The surface we are going to look at belongs to a NIPSNAP family containing protein from Verrucomicrobiales. It is built from two helical stretches and the loops around them, with acidic side chains set among hydrophobic ones. Our binder was a nanobody, and each design was made from the current lead and compared with it. Every structure and every shift in binding came from computation, with nothing measured at the bench.

Here is the target: MKRFIITFTTFISISFTAYAKEYYELRTYKLNSPEKAVAFDKMMAAAVPLLATTELKSIGVFKARGDKSGDKNWRYVLKSCSSLDALAESSSALANEGFLEQARDYLSYAKSDPSFSRISISTFVAFDGFPELISPGKDEGGKRYFELRTYESHNELKAYLKVKMFNDGELDIFADVGLKGVFFGRALSGENLPNLTYMLVYDDEDQKKSAWNSFIKSPAWEAMKSEEMYKDTVSKIISTFLVPTVYSQIR

And here is the starting nanobody: QVQLVESGGALVQPGGSLRLSCAASGFIFSIITMRWYRQAPGKEREWVAGIYLKIGATSYEDSVKGRFTISRDDARNTVYLQMNSLKPEDTAVYYCAAKALEPYRYYVIKDYWGQGTQVTVSS

Structure prediction before any mutation:
């Protein structure tokens, strides 16, 4: 596909949308207390503007919606970009004296009382059918929340086939029934491999229930799930409900 | 933008057959579904049949199942509704509709509608 470098002639424009696939990094900070989560938020509120000066496209910071999974103090940091090099280089923007001052509380807990028990990091490449992260628009109802969903597979062929199932039509069904995607990624590294991970955004609980009910009852979904090649492609589903922090770019 | 043009509406006798056509133009690669709706006099518009273009799955309202068939001609970017065993209750304006993704945004669905074509089933 060529860009037309232009001269001022009358065009019939045919838009071919060839999307370069994005890459995602998801970090989970298992912070040990509410106090340490506050220190983390002070640090990250300073970090996000600095990270925004890099080649990162979007920086989302989320916390648990409620306390169902014992993760009320945890923080989830999502970065998107056009290359893995951009992900690797982004932290250099945090070599900044003003940032280090804002990070002091978070960085100053003793070894015997650390801010976090673990940091987990996963990297992903986008699906062909959803090649870039889409930030939602304005939260009109004020009840918006997010769901992070991980589908594990019992082997690499089944993981490939589940990603293929999404690309072959499941993404179209999601869009049609109102399951609104933020990102879809095939895991390149991290825990619980092989897996795919995606994020949905909901207007409210009623919209979530209605959209999922429409999906489950869809004749298109029934047709897809009955195809032999897609059977038994998911061995475990992990679901985490999230709300953005006030300083998150994805809100 | 997607534009939809219906054709094929006519007066037919009960038990007769008719084929409606819906030609799509514009950014047709973004179309997820093509659907037929109908609106009888004094009634609300109701869904009749639909097809997901990528996966080929079709579905029908119960009252037309077995009598109507939705199909497509990808070379002409056209969807058909073959209507057999027509009844007076099928008398309506038939509309073609498409659900399409915005060309630059995957999560945003826009509905496109044709102008409608009149089908009258009477003796």
């Amino acid at each position: 596909m060529k860009r037309f470098i232009i001269t001022f002639t009358t065009f019939i424009s045919i838009s071919f949308t060839a999307y370069a696939k994005e890459y995602y990094e998801l970090r989970t900070y298992k912070l040990n207390s509410p106090e340490k989560a506050v220190a983390f938020d002070k640090m990250m509120a300073a970090a996000v503007p600095l990270l925004a000066t890099t080649e990162l496209k979007s920086i989302g910071v989320f916390k648990a919606r409620g306390d169902k999974s014992g993760d009320k103090n945890w923080r989830y940091v999502l970065k998107s970009c056009s290359s893995l090099d951009a992900l690797a280089e982004s932290s250099s923007a945090l070599a900044n004296e003003g940032f280090l001052e804002q990070a002091r509380d978070y960085l100053s807990y003793a070894k015997s009382d650390p801010s976090f028990s673990r940091i987990s990091i996963s990297t992903f490449v986008a699906f062909d059918g959803f090649p870039e992260l889409i930030s939602p628009g304005k939260d009109e109802g004020g009840k918006r929340y997010f769901e992070l969903r991980t589908y594990e597979s019992h082997n690499e062929l089944k993981a490939y086939l589940k990603v293929k199932m999404f690309n072959d039509g499941e993404l179209d069904i999601f869009a049609d029934v109102g399951l609104k995607g933020v990102f879809f990624g095939r895991a390149l590294s991290g825990e619980n491999l092989p897996n795919l991970t995606y994020m949905l955004v909901y207007d409210d609980e009623d919209q979530k229930k209605s959209a999922w009910n429409s999906f489950i009852k869809s004749p298109a979904w029934e047709a897809m799930k009955s195809e032999e090649m897609y059977k038994d492609t998911v061995s475990k589903i992990i679901s985490t409900f999230l709300v953005p922090t006030v300083y998150s770019q994805i809100r | 933008q997607v534009q939809l043009v219906e054709s094929g509406g006519a007066l037919v006798q009960p038990g007769g057959s008719l084929r409606l056509s819906c030609a799509a133009s514009g950014f047709i690669f973004s179309i997820i579904t093509m659907r037929w709706y109908r609106q009888a006099p004094g009634k609300e518009r109701e869904w009749v049949a639909g097809i997901y273009l990528k996966i080929g799955a079709t579905s029908y309202e119960d009252s037309v199942k077995g009598r109507f068939t939705i199909s497509r001609d990808d070379a002409r970017n056209t969807v058909y509704l073959q209507m057999n065993s027509l009844k007076p209750e099928d008398t309506a304006v038939y509309y073609c509709a498409a659900k399409a993704l915005e060309p630059y945004r995957y999560y945003v669905i826009k509905d496109y509608w044709g102008q409608g074509t009149q089908v009258t089933v009477s003796s």

Residues are numbered straight along each chain, without an antibody numbering scheme. The starting nanobody, our first lead, could not be placed on the target with any confidence.

We began in CDR1, with I to Q at position 32. The isoleucine had no contacts we could trust, since the lead had no reliable pose. This design was predicted to bind worse. It could not be placed either, so the structure offered no explanation, and the starting sequence remained the current lead.

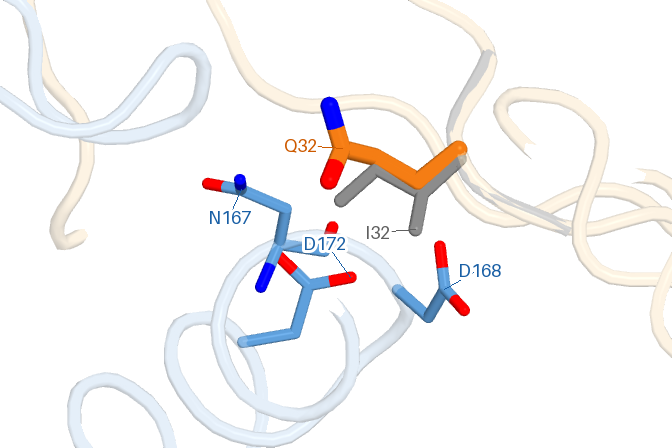
I to Q at position 32 is shown near target N167, D168 and D172, with the old binder laid onto the new pose, the old side chain gray, the new one orange and target residues blue. Here and below, any dashes link polar atoms that lie close in one sampled model; the description keeps to bonds found in a majority of the models.

The next design combined Y to I at position 52 in CDR2 with P to E at position 103 and Y to W at position 107 in CDR3. Again, the old residues had no dependable partners. Predicted binding was reduced. The pose stayed uncertain, and none of the substitutions could be singled out.

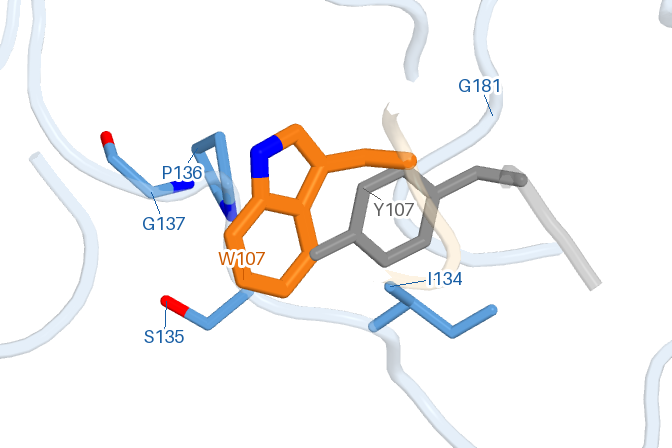
Y to W at position 107 is shown with target I134, S135, P136, G137 and G181.

Then came I to S at position 32 and I to V at position 55, which shortened side chains in CDR1 and CDR2 whose contacts were still unknown. The pair was predicted to weaken binding. No trustworthy complex emerged to tell us why, and the lead stood.

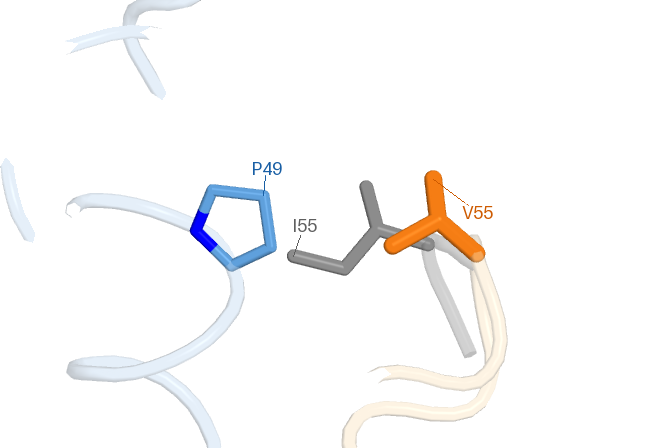
I to V at position 55 is shown near target P49, with the old binder laid onto the new pose.

Back in CDR3, Y to G at position 104 removed an aromatic ring that had no assignable partner. This design was predicted to bind far better, and it became the current lead. The nanobody now took a definite pose, with its R35, Y52 and K99 gathered around target D176, yet the glycine itself made no lasting contact. The benefit was therefore probably indirect: in this version of CDR3, less bulk or a freer backbone may have let the other residues settle.

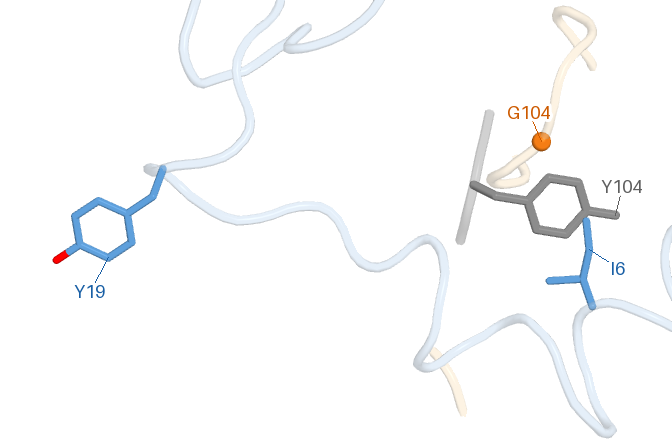
Y to G at position 104 is shown with target I6 and Y19.

With that glycine in place, we had R to K at position 35, Y to L at position 52 and V to F at position 108. Binder R35, in CDR1, had formed a salt bridge with target D176. Binder Y52 had hydrogen-bonded to that same aspartate while resting against it and target I173 and A220, whereas the CDR3 valine had no regular partner. Predicted binding was greatly reduced, and the pose became unreliable. Leucine has no hydroxyl and lysine offers fewer hydrogen-bond donors than arginine, so a poorer hold on the aspartate was a plausible cause.

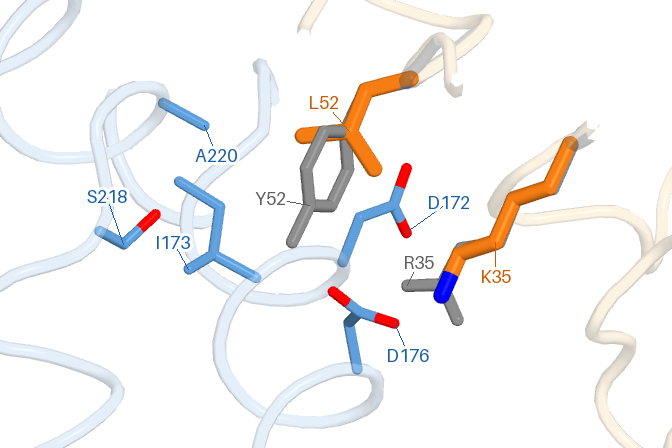
Y to L at position 52 and R to K at position 35 are shown with target D172, I173, D176 and A220, the variant laid onto the earlier pose.

Another design paired I to N at position 32 with K to R at position 54. The isoleucine had leaned on target D172, and the CDR2 lysine had lain against target D168 while hydrogen-bonding to the backbone of N167. Together, the substitutions were predicted to weaken binding sharply, leaving no credible pose. Asparagine may have given up useful packing, or arginine's broader tip may have fitted badly, but the pair did not separate those possibilities.

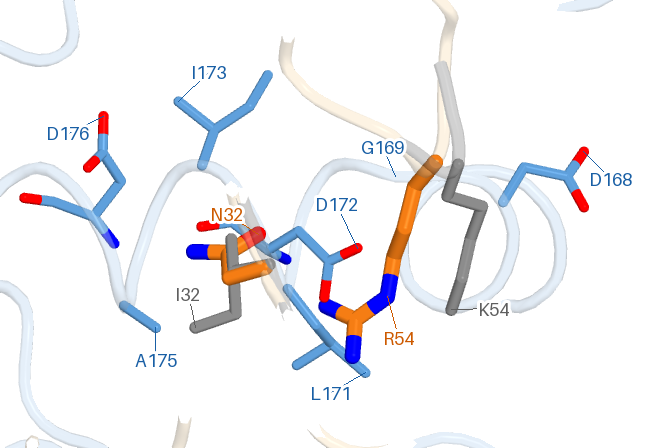
K to R at position 54 and I to N at position 32 are shown with target D168, G169, D172 and D176, the variant laid onto the earlier pose.

Now consider Y to N at position 52, Y to I at position 106 and I to M at position 109. The first tyrosine was the one bonded to target D176. In CDR3, the second had covered target S135 and G137, and the isoleucine had just grazed target A175. The design was predicted to bind much worse and could not be placed reliably. Losing two broad aromatic surfaces at once may have been too costly.

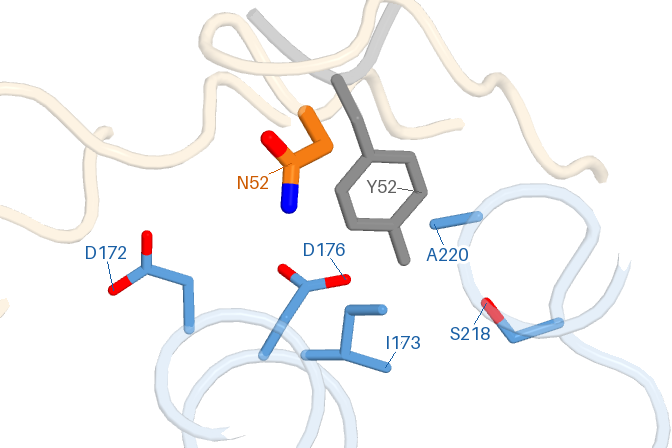
Y to N at position 52 is shown with target D172, I173, D176, S218 and A220.

The following design carried I to V at position 55, K to V at position 99 and Y to F at position 106. Binder I55 had touched target G169, I173 and M224, and binder Y106 had touched S135 and G137. Binder K99, in CDR3, had held target D176 through packing, a salt bridge and a hydrogen bond to its backbone. Predicted binding was heavily reduced, and the defined pose disappeared. I would suspect the lysine, since valine's side chain can make neither polar interaction, although that substitution was never tested alone.

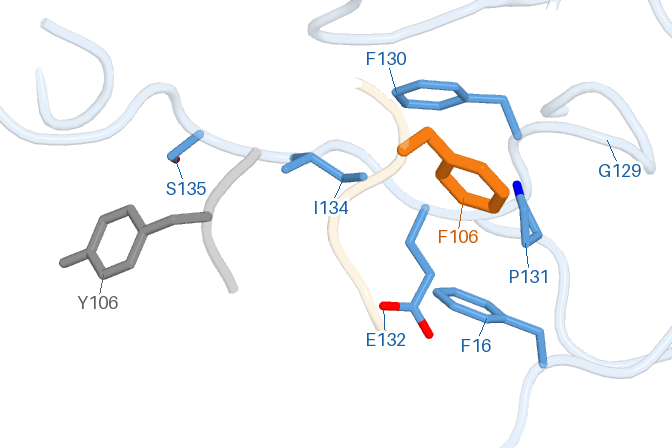
Y to F at position 106 is shown with target F130, P131, I134 and S135, the variant laid onto the earlier pose.

Next were A to V at position 57 and I to P at position 109. The CDR2 alanine had sat against target A220, while the isoleucine had only brushed target A175. This pair was predicted to strengthen binding, and both substitutions entered the current lead. Valine reached target A223 as well as A220, and proline settled against A175. The pose shifted, and binder I55 lost touch with target G169 and I173. Closer nonpolar packing on the target's small alanines may have outweighed that loss, though we could not divide the credit.

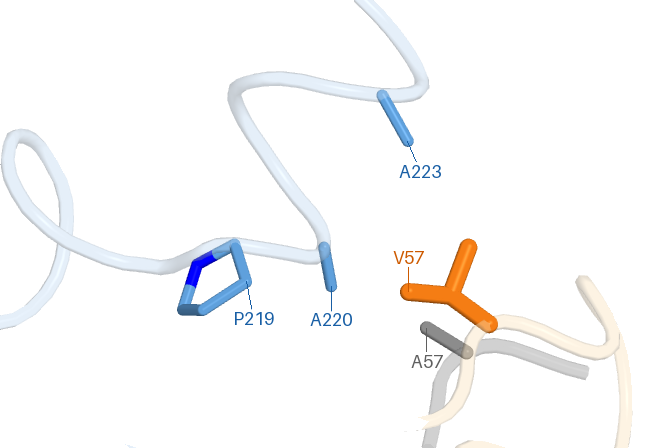
A to V at position 57 is shown with target P219, A220 and A223.

On this new lead came Y to D at position 52, by itself. The tyrosine had still been lying against target I173, D176 and A220, with its hydrogen bond to D176. The design was predicted to bind far worse, with no dependable placement. Here we could assign the effect to one position. The likely reason was that aspartate removed the ring's packing and brought a negative charge up to an already acidic helix.

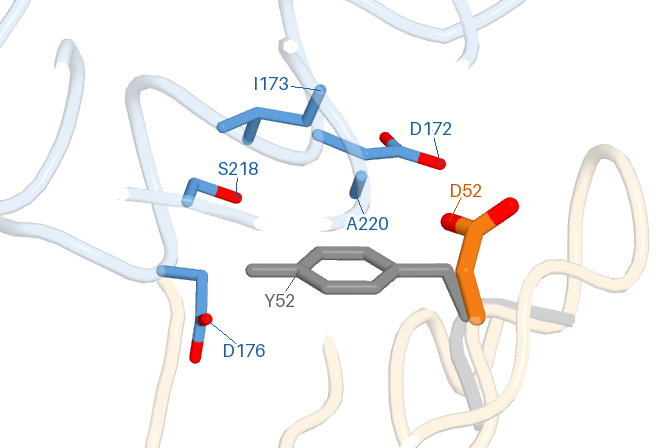
Y to D at position 52 is shown with target D172, I173, D176 and A220, the variant laid onto the earlier pose.

We then had S to T at position 59, Y to W at position 106 and P to I at position 109. The CDR2 serine had lacked a steady partner, the tyrosine had by now moved onto target F130, P131 and I134, and the proline had rested on target A175. Predicted binding was strongly reduced. Threonine met target P219, tryptophan traded F130 for F16, and isoleucine kept A175, while a shift in pose took binder Y107 off target G181. Those contacts did not readily explain so large a loss, although a bulkier ring or the missing proline might have reshaped CDR3.

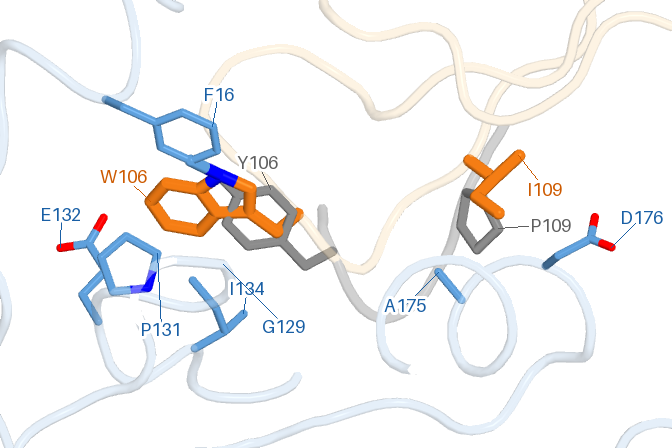
Y to W at position 106 and P to I at position 109 are shown with target F16, P131, I134 and A175.

K to Y at position 54 replaced the lysine that had bonded to the backbone of target N167 and lain along D168. This substitution was predicted to weaken binding greatly. Tyrosine kept target D168 and reached K2 and R3, but the hydrogen bond was gone. As the pose moved, binder I55 left target M224, and binder K99 lost its salt bridge to target D176. Since arginine had also appeared here in a losing design, lysine's slender shape may have mattered along with its charge.

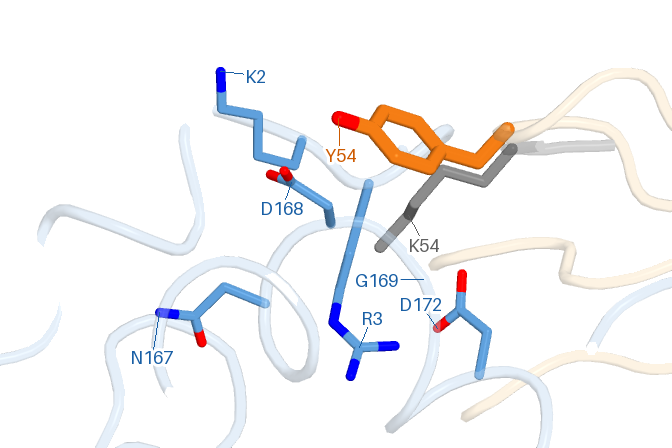
K to Y at position 54 is shown with target K2, R3, N167 and D168.

After that came I to L at position 55, K to F at position 99 and Y to M at position 107. On the target, the isoleucine had contacted A220 and M224, the lysine had gripped D176, and the tyrosine had spread across I134, P136, K180 and G181. This design was predicted to bind much worse, and its position on the target became uncertain. Once more an uncharged side chain had displaced the lysine, a reasonable suspect among three simultaneous changes.

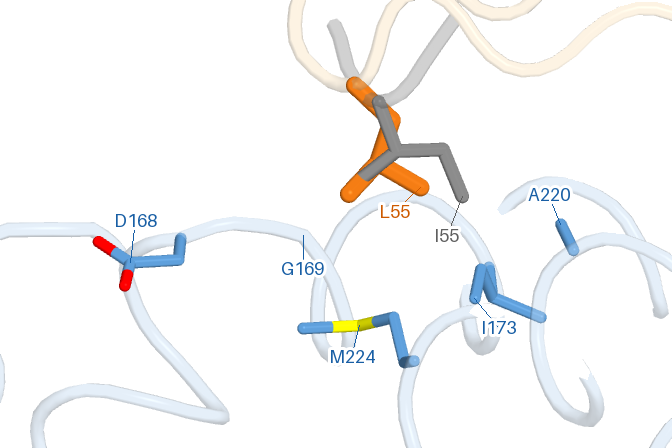
I to L at position 55 is shown with target D168, G169, I173, A220 and M224.

Another combination was Y to H at position 52, K to H at position 99 and Y to W at position 107. The first two residues had both bonded to target D176, and the third had covered the target loops around I134 and G181. Predicted binding was again greatly reduced, without a convincing pose. Histidine can form hydrogen bonds, but it is shorter than either residue and mostly neutral, so it probably served the aspartate poorly.

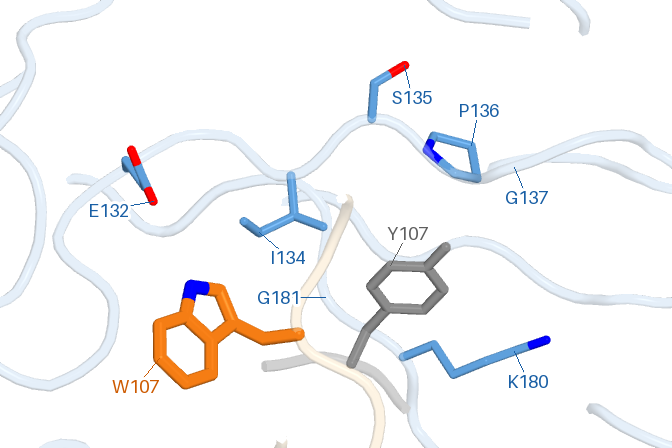
Y to W at position 107 is shown with target I134, P136, K180 and G181, the variant laid onto the earlier pose.

Within CDR3, we next had L to R at position 101, G to Y at position 104 and Y to N at position 107. The leucine had skimmed target D172 and A175, the glycine had no stable partner, and the tyrosine had lain over target I134, P136, K180 and G181. Predicted binding was improved, and all three went into the current lead.

Arginine formed a salt bridge with target D172 and a hydrogen bond to the backbone of L171. Asparagine fitted against target F130, I134 and G181, bonding to the G181 backbone. In the shifted pose, binder Y52 also reached target D172. The new polar bonds were the likeliest source of the gain, though no substitution was isolated. Notice that tyrosine returned to position 104, only lightly touching target E132 and I134. Its earlier cost may have depended on the surrounding loop, or been outweighed here.

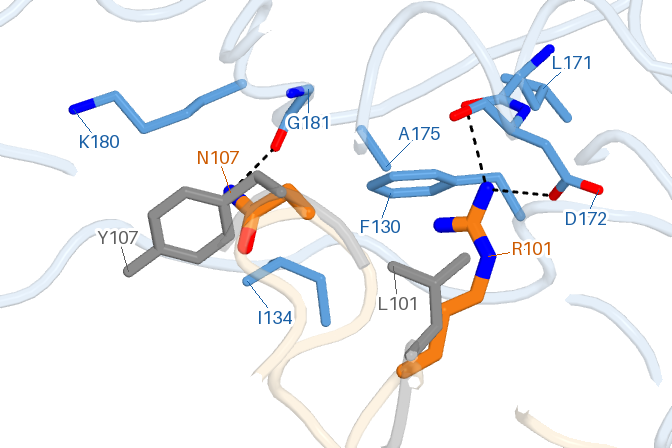
Y to N at position 107 and L to R at position 101 are shown with target F130, I134, L171, D172 and G181.

N to V at position 107 then replaced the asparagine that had touched target F130 and I134 and bonded to G181. The design was predicted to bind worse. Valine contacted target I134 and K180, but made no hydrogen bond. The pose shifted too, parting binder Y52 from target D172 and binder Y106 from target P131, and breaking the salt bridge from binder K99 to target D176. This suggested that the small amide had helped hold the wider interface in register.

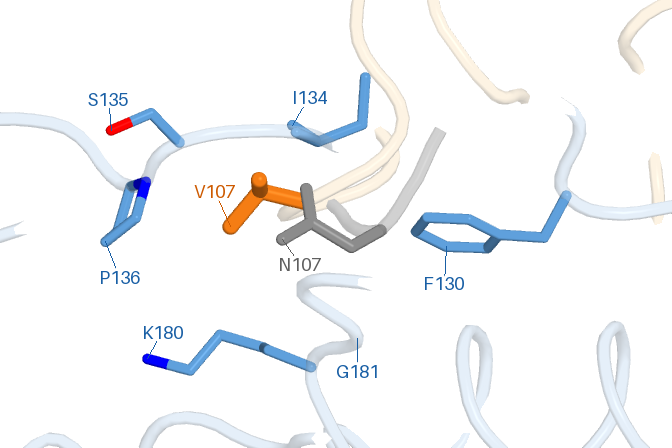
N to V at position 107 is shown with target F130, I134, K180 and G181.

The best design overall was therefore the one that kept the asparagine, and it was predicted to bind far better than the start, in a confidently modelled pose. It carried A to V at position 57, L to R at position 101, Y to N at position 107 and I to P at position 109, with position 104 back at its original tyrosine.

Here is its sequence: QVQLVESGGALVQPGGSLRLSCAASGFIFSIITMRWYRQAPGKEREWVAGIYLKIGVTSYEDSVKGRFTISRDDARNTVYLQMNSLKPEDTAVYYCAAKAREPYRYNVPKDYWGQGTQVTVSS

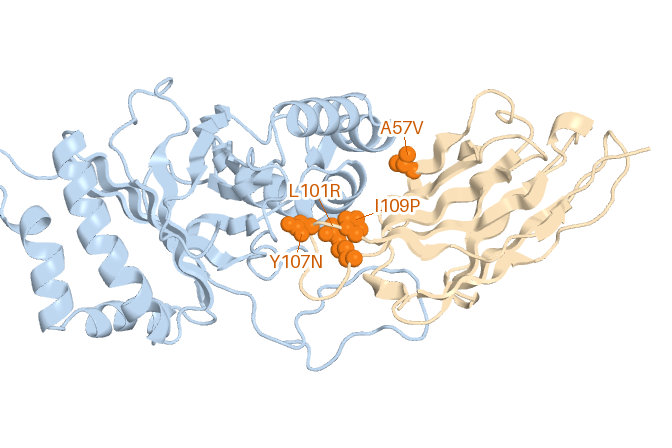
The whole final complex is shown with the target pale blue, the binder pale orange and the side chains that differ from the start as orange spheres.

So what did this target want from a binder? The predictions favored positive charges and hydrogen-bond donors along its acidic helix. Binder R35, Y52 and K99 converged on target D176, binder R101 paired with target D172, and binder K54 reached the backbone of target N167. Around that center, they favored nonpolar packing from binder I32, I55, V57 and P109. Against the target's loops, they favored a tyrosine at binder position 106 and a small hydrogen-bonding side chain at 107.

They argued most directly against an aspartate at binder position 52, a tyrosine at 54 and a valine at 107. More broadly, every design that replaced binder Y52, K54 or K99 was predicted to bind worse, so the predictions favored keeping those polar anchors and adding contacts around them.